Target, ADP-ribose pyrophosphatase from Aquificales: MGNTIKLEKDKWESYFNEWDKKYREGAFGEKEVQIEIVDKELGDQVETFWQPLIGLSYDPKDNDFEVVAEKHDHIIHNPVEVYVEEGENGDLLAIEVVQETGMKHIVLFRNK

Starting binder, a nanobody (VHH): QLQLVESGGGLVQAGGSLRLSCTASGFSHPHGWFRQGPGKEREFVASITKRGGYTYYADSVKGRFTISRDNAKNTLYLQMNSLKSEDTAVYYCATPHSDSYYRYAPEYYGYWGKGTRVTVSS

Computed backbone of the complex, before any changes:
Amino acid sequence: MGNTIKLEKDKWESYFNEWDKKYREGAFGEKEVQIEIVDKELGDQVETFWQPLIGLSYDPKDNDFEVVAEKHDHIIHNPVEVYVEEGENGDLLAIEVVQETGMKHIVLFRNK
Amino acid sequence: QLQLVESGGGLVQAGGSLRLSCTASGFSHPHGWFRQGPGKEREFVASITKRGGYTYYADSVKGRFTISRDNAKNTLYLQMNSLKSEDTAVYYCATPHSDSYYRYAPEYYGYWGKGTRVTVSS
């Protein structure tokens, strides 16, 4: 159903910041987000249980990916690879962010 | 060595205004303001996201207080207008101890300033 795409780094800012703008304008309805961290030594760990998604962005100056939820801020420093799983009409189902350290962040979305 | 230094507190009459500042040395910027009134636990006042795109306020201060940040100076501000006697407290700026945190909960903040006292007289 969804398609997984590796995003090239020169597209990260435009992709996520444009998606965030469309989300804030209502293009994708209301969403919840859950964030999991995958460490090769410690395994999968849930950092944030489902809560309303406020927004997301990438800042190339600081090299930071940020997910803002209703009560929780999640910042991913120095991402080196980004994969997205898209639904229909440009909707997001998941984001995988790989950090320079090798740690992976799985950002999952669902409709509210 | 990390230090967070608050300034701008003082005595003010109800309805007045104060501007608090918090400057961090030696690491990333402060994210939020908390306060502790007489006989009360430390409570959330305001926070701002790293990029400055989103601000959050306790219901008791919404519409009266404005948080802002100057990332180049590593300084967090709190503009407090229309002050009330119930705003009397020691105000603290704070920085989370990790990059993933619940913004409203003081236990997620690992670094705190010494505080600046705000007293609002009626």

The site lay mainly on the target's strands, taking in Ile54, Asp64, Glu66, Val68 and the stretch from His72 to His77, with Asp62 and Lys71 in adjoining loops. Binder residues 99 to 104 ran alongside target residues 71 to 77, while binder Lys50 and Arg51 faced an acidic patch. Numbering is sequential along each chain, not an antibody scheme. All structures and effects on binding were computed, and none was measured. Each step mutated the template, meaning the best design so far, and was compared with it.

In step 1, His31Val was predicted to be tolerated, and the template stayed as it was. Neither histidine nor valine made steady contact with the target. Elsewhere, binder Arg51 lost its salt bridge to target Asp59 at no apparent cost.

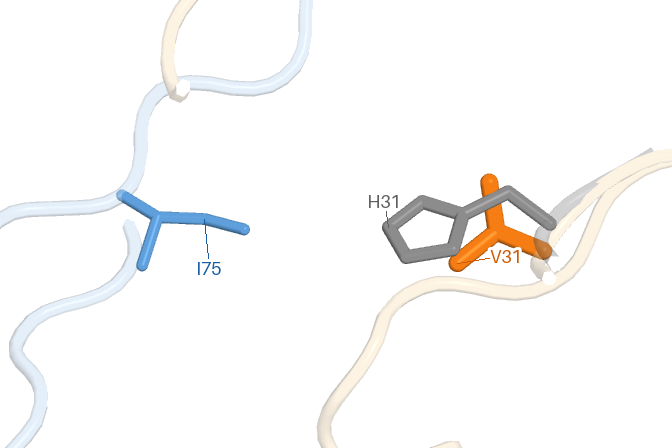
His31Val, with the old side chain in gray, the new one in orange and target Ile75 in blue. These views use one predicted model apiece and draw its polar contacts as dashes; some don't hold up in repeat predictions, and the text doesn't count them.

Step 2 paired Tyr54Leu with Asp99Asn and was predicted to be damaging. Binder Tyr54 had rested against target Ile54 and Val68, while binder Asp99 hydrogen-bonded to target His77 and the backbone of Ile75. The variant could not be placed reliably on the target. Losing either the ring or the negative charge may have mattered.

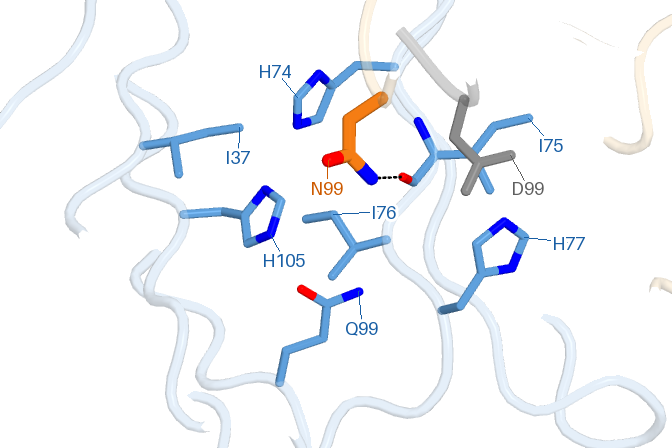
Asp99Asn with target His74, Ile75 and His77.

Arg51Glu and Lys substitution at 103 (Arg103Lys), in step 3, were predicted to be tolerated but were not carried forward. The lysine kept the arginine's salt bridge to target Asp73 and its hydrogen bonds to the backbone of Ala69, Glu70 and Lys71. The glutamate gave up a hydrogen bond to target Ser57 and the salt bridge to Asp59, and sat near the like charges of Asp59, Asp62 and Asp64. New packing of binder Tyr56 against target Val68 may have offset this.

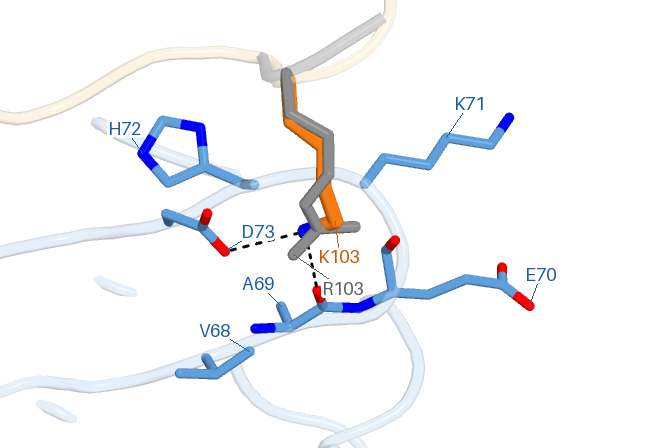
Arg103Lys with target Ala69, Glu70, Lys71 and Asp73.

Step 4, Tyr101Leu with Arg103Pro, was predicted to be damaging. Both original residues had formed backbone hydrogen bonds with the target, Tyr101 to target Asp73 and Arg103 to target Lys71. Leucine removes a flat ring, and proline a charge and a backbone NH, but without a dependable structure the cost could not be traced to either.

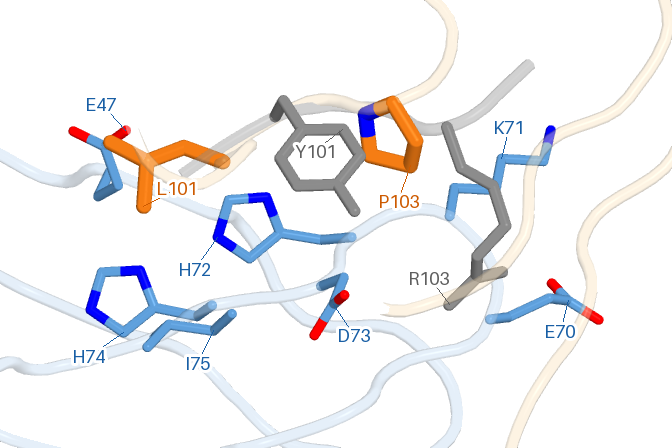
Arg103Pro and Tyr101Leu with target Lys71, His72 and Asp73.

In step 5, the combination of Lys50Arg and Tyr101Phe was predicted to be damaging. Binder Lys50 had formed salt bridges with target Asp62 and Asp64, and binder Tyr101 had hydrogen-bonded to target Asp73. The new contacts were uncertain. Arginine keeps the charge, but its broader tip might fit poorly between the aspartates, a possibility this pair did not isolate.

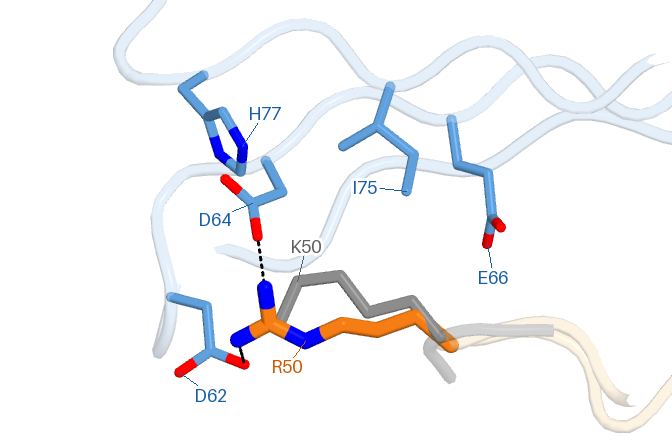
Lys50Arg with target Asp62, Asp64 and Ile75.

Asp99Thr and Tyr101Arg followed in step 6 and were predicted to be severely damaging. The original residues had paired with the target backbone at Ile75 and Asp73, and no clear binding mode remained. Removing an acid and swapping a ring for a flexible cation may have unsettled that pairing.

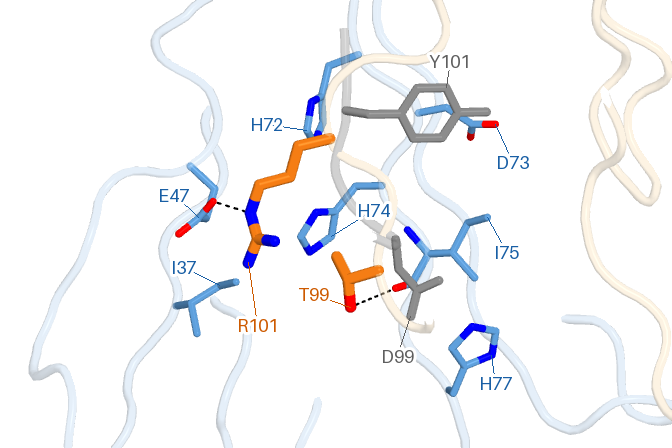
Asp99Thr and Tyr101Arg with target Asp73, Ile75 and His77.

Step 7 introduced Tyr54Ile and Ser100Arg, which were predicted to be highly damaging. Binder Ser100 had hydrogen-bonded to target His72 and His74, where arginine may be too large. Isoleucine also removed the ring that had covered target Val68. The modelled complex was too uncertain to distinguish these effects.

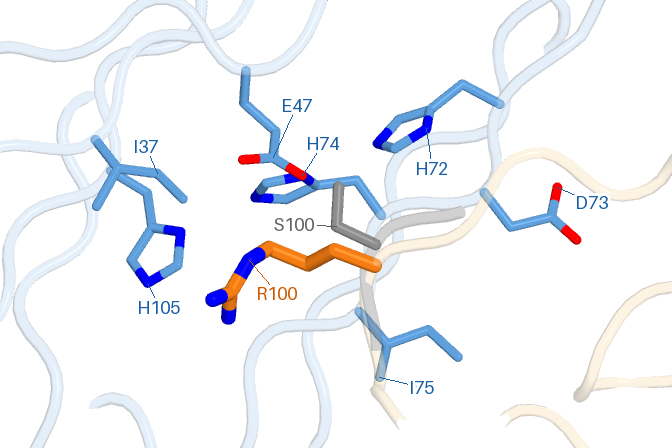
Ser100Arg with target Glu47, His72 and His74.

For step 8, Arg51Asn with Arg103Gly was predicted to be severely damaging. The arginines had formed salt bridges with target Asp59 and Asp73, respectively, and the variant had no reliable placement. Shedding both positive charges beside an acidic surface, or loosening the loop with glycine, could account for the result.

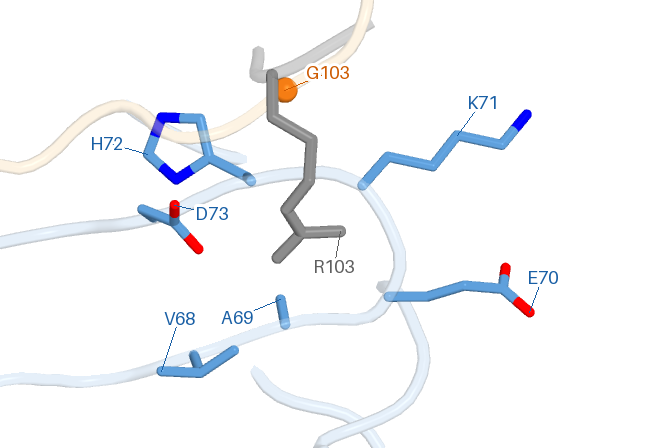
Arg103Gly laid onto the template's pose, with target Ala69, Glu70, Lys71 and Asp73.

Tyr101Ile, alone in step 9, was predicted to be damaging. The tyrosine had lain against target Asp73 while its backbone bonded to His72 and Asp73. Isoleucine's contacts could not be established, but a branched aliphatic side chain appeared to be a poor substitute for a ring here.

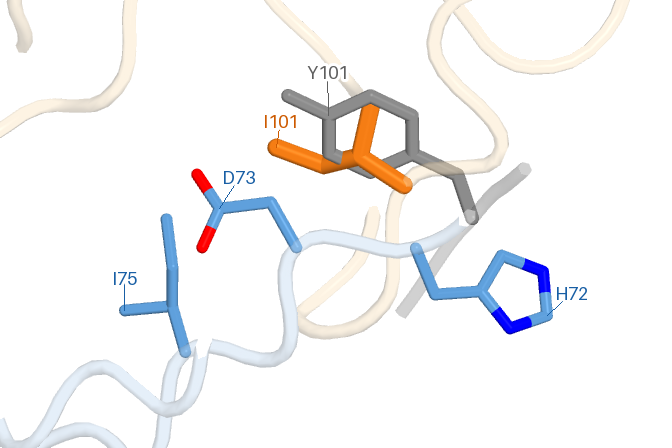
Tyr101Ile with target His72, Asp73 and Ile75.

In step 10, Ser100Asp was predicted to be damaging. Serine's hydrogen bonds to target His72 and His74 gave way to a poorly defined complex. Aspartate is larger and cannot donate a side-chain hydrogen bond, and nearby target Glu47 may have repelled it.

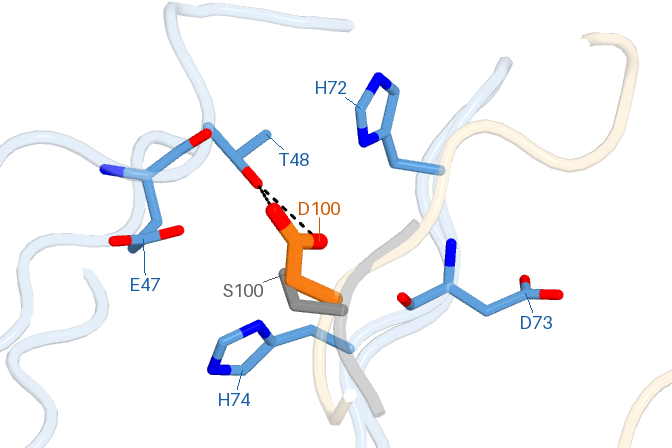
Ser100Asp with target Glu47, His72 and His74.

Step 11 made Ser100His, a mutation predicted to be damaging. No trustworthy structure emerged. Histidine can form hydrogen bonds, so the result suggested that polarity was not enough and that space beside target His72 and His74 was limited.

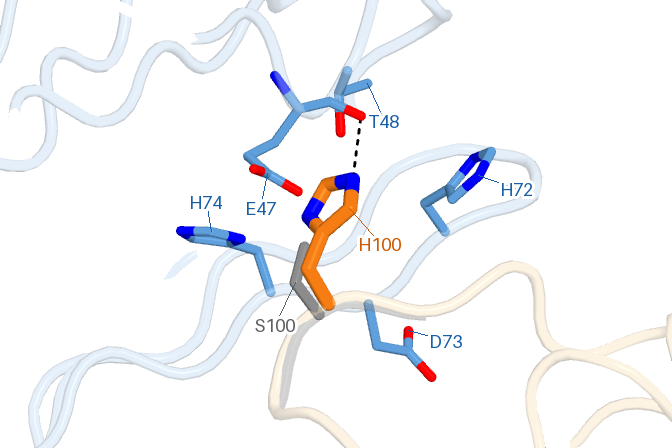
Ser100His with target Glu47, His72 and His74.

Tyr102Asp, in step 12, was predicted to be advantageous and entered the template. The tyrosine had leaned on target Lys71 and His72, which the aspartate only grazed. Meanwhile, the backbones of binder Lys50 and Arg51 gained hydrogen bonds to target Glu66. A smaller residue may have let the binder settle differently, and its negative charge may have suited target Lys71.

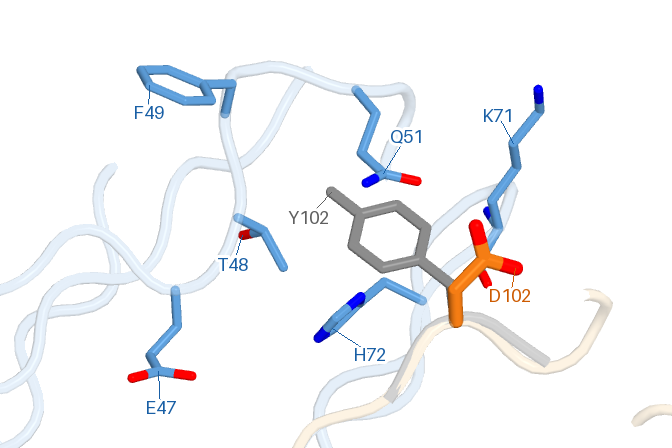
Tyr102Asp with target Glu47, Lys71 and His72.

Step 13 combined Arg51Ser with Tyr101Phe and was predicted to be advantageous, so both were kept. Serine exchanged arginine's contacts with target Tyr58 and Asp59 for an added hydrogen bond to Glu66, which a short hydroxyl side chain can readily donate. Phenylalanine lost tyrosine's side-chain hydrogen bond to target Asp73 but retained the packing and backbone bonds. The tyrosine hydroxyl thus seemed dispensable, although neither mutation could be credited alone.

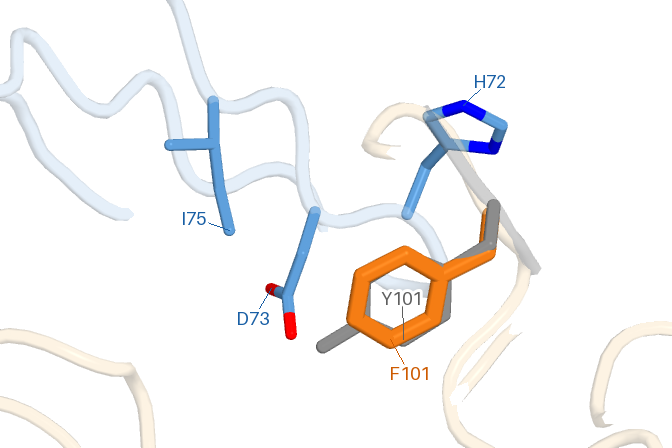
Tyr101Phe with target His72, Asp73 and Ile75.

In step 14, Asp99Ser and Phe101Gln were predicted to be strongly damaging. They removed the acid beside target His77 and the ring against target Asp73, leaving the binder's position unresolved. Either side chain may have helped hold the neighbouring backbone bonds in place.

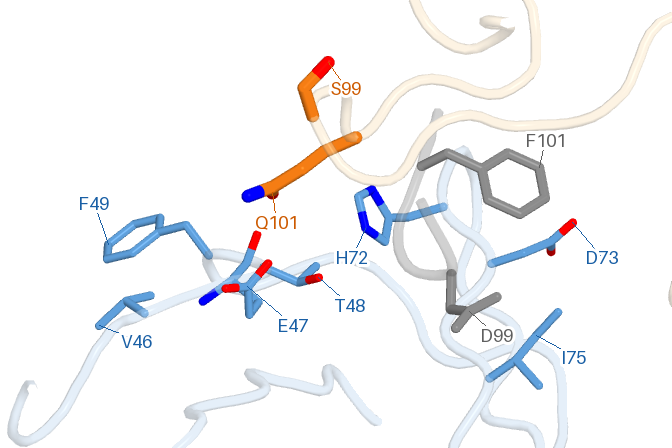
Phe101Gln and Asp99Ser laid onto the template's pose, with target His72, Asp73 and Ile75.

Tyr54His and Arg103Pro made up step 15, which was predicted to be advantageous and became the template. Histidine lost tyrosine's hydrogen bond to target Asp20 but still covered target Ile54 and Val68. Proline gave up arginine's hydrogen bonds and its salt bridge to target Asp73, and nestled against Lys71 and His72. Elsewhere, binder Thr49 reached target Asp73, binder Tyr56 bonded to the backbone of target Ala69, and binder Ser100 bonded to target Glu47. Proline may have stiffened the loop in a useful shape, though its share was not isolated. Its acceptance here suggested that the loss in step 4 came from Tyr101Leu or from the different template.

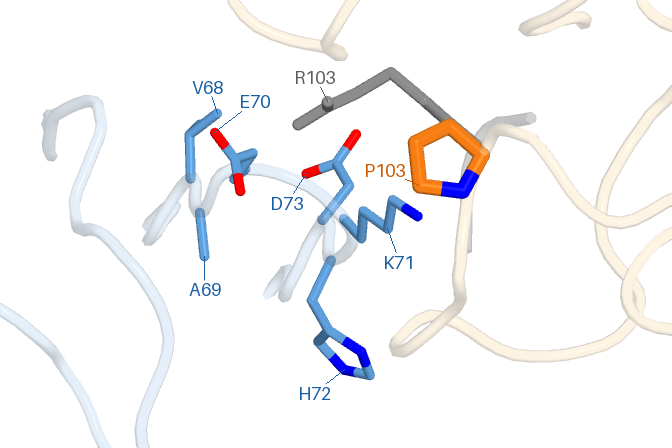
Arg103Pro with target Lys71, His72 and Asp73.

Step 16, His54Phe with Ser100Gly, was predicted to be severely damaging. Phenylalanine preserved the packing against target Ile54 and Val68, whereas glycine lost serine's hydrogen bonds to target Glu47, His72 and His74 and hardly reached them. The contacts pointed to the missing serine, without excluding a cost from phenylalanine.

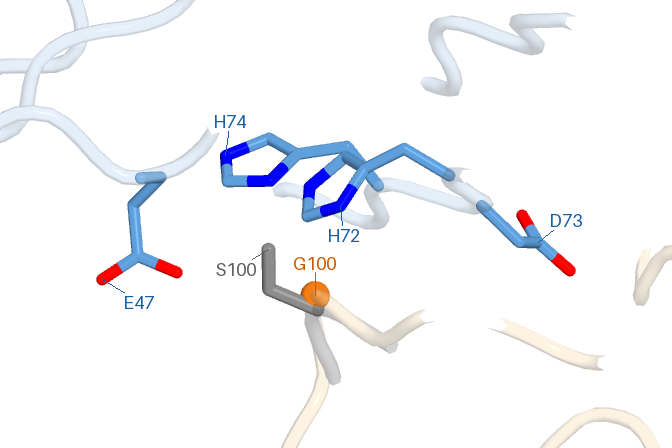
Ser100Gly with target Glu47, His72, Asp73 and His74.

In step 17, Lys50Phe and Asp99Ser were predicted to be highly damaging. Phenylalanine could not replace lysine's salt bridges to target Asp62 and Asp64, and serine removed the charge beside target His77. Either loss might explain why no convincing complex was modelled.

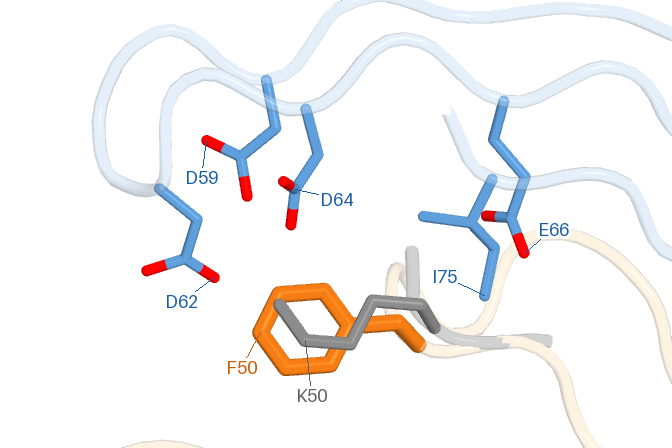
Lys50Phe laid onto the template's pose, with target Asp62, Asp64 and Glu66.

The single mutation of step 18, Thr49Tyr, was predicted to be strongly damaging. Threonine had been tucked against target Val68 and Asp73. The variant's arrangement was unclear, but a large ring probably did not fit that space.

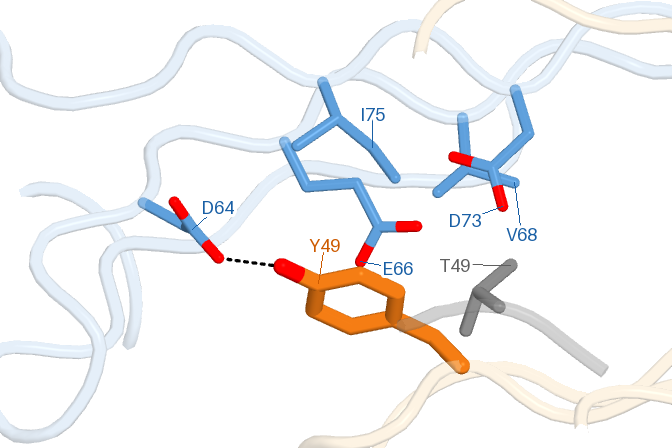
Thr49Tyr with target Glu66, Val68 and Asp73.

Step 19 brought Asp99Lys together with Ser100Arg and was predicted to be severely damaging. The short original residues had hydrogen-bonded to target Glu47, His72, His74 and His77. Long, adjacent cations may have crowded this surface, though the variant could not be positioned well enough to tell.

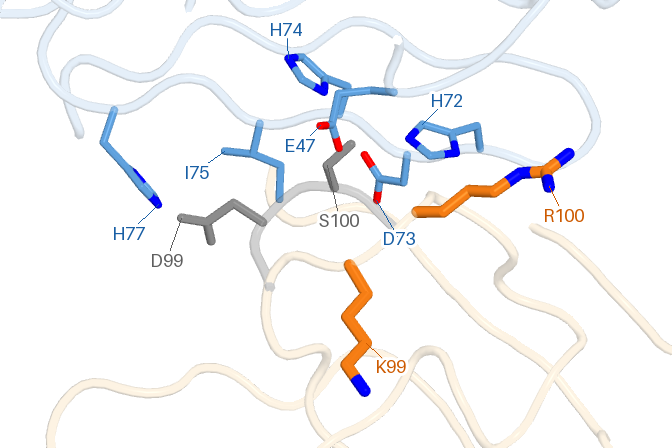
Asp99Lys and Ser100Arg laid onto the template's pose, with target Glu47, His72, His74 and His77.

The best design overall came from step 15 and carried Arg51Ser, Tyr54His, Tyr101Phe, Tyr102Asp and Arg103Pro. Its predicted binding was far better than that of the start, and its interface was modelled with confidence.

Final binder: QLQLVESGGGLVQAGGSLRLSCTASGFSHPHGWFRQGPGKEREFVASITKSGGHTYYADSVKGRFTISRDNAKNTLYLQMNSLKSEDTAVYYCATPHSDSFDPYAPEYYGYWGKGTRVTVSS

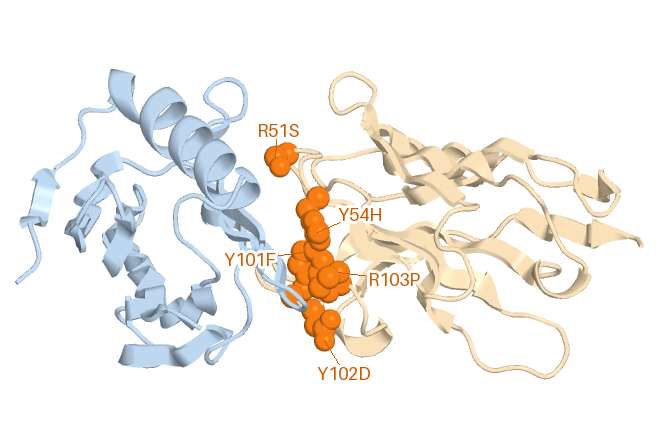
The final complex, with the target in pale blue, the binder in pale orange and the side chains that differ from the start as orange spheres.

The predictions favored a binder that paired its backbone with target Asp73 and Ile75, with particular side chains at binder positions 99 to 101. Position 100 did best with serine, small and able to hydrogen-bond to target Glu47, His72 and His74. Position 101 suited an aromatic ring, with or without a hydroxyl. Aspartate at 99 faced target His77, and every variant replacing it fared worse, though always alongside another mutation.

On the neighbouring surface, the favored binder had a compact threonine at 49, a lysine at 50 to meet target Asp62 and Asp64, and a ring at 54 over target Ile54 and Val68. The evidence for 50 and 54 also came only from paired mutations. Binder positions 51, 102 and 103 allowed more change, and the preferred combination put serine beside target Glu66, with aspartate and proline beside target Lys71. The predictions argued against bulk at 49, glycine or larger residues at 100, nonaromatic residues at 101, and giving up Lys50 or Asp99.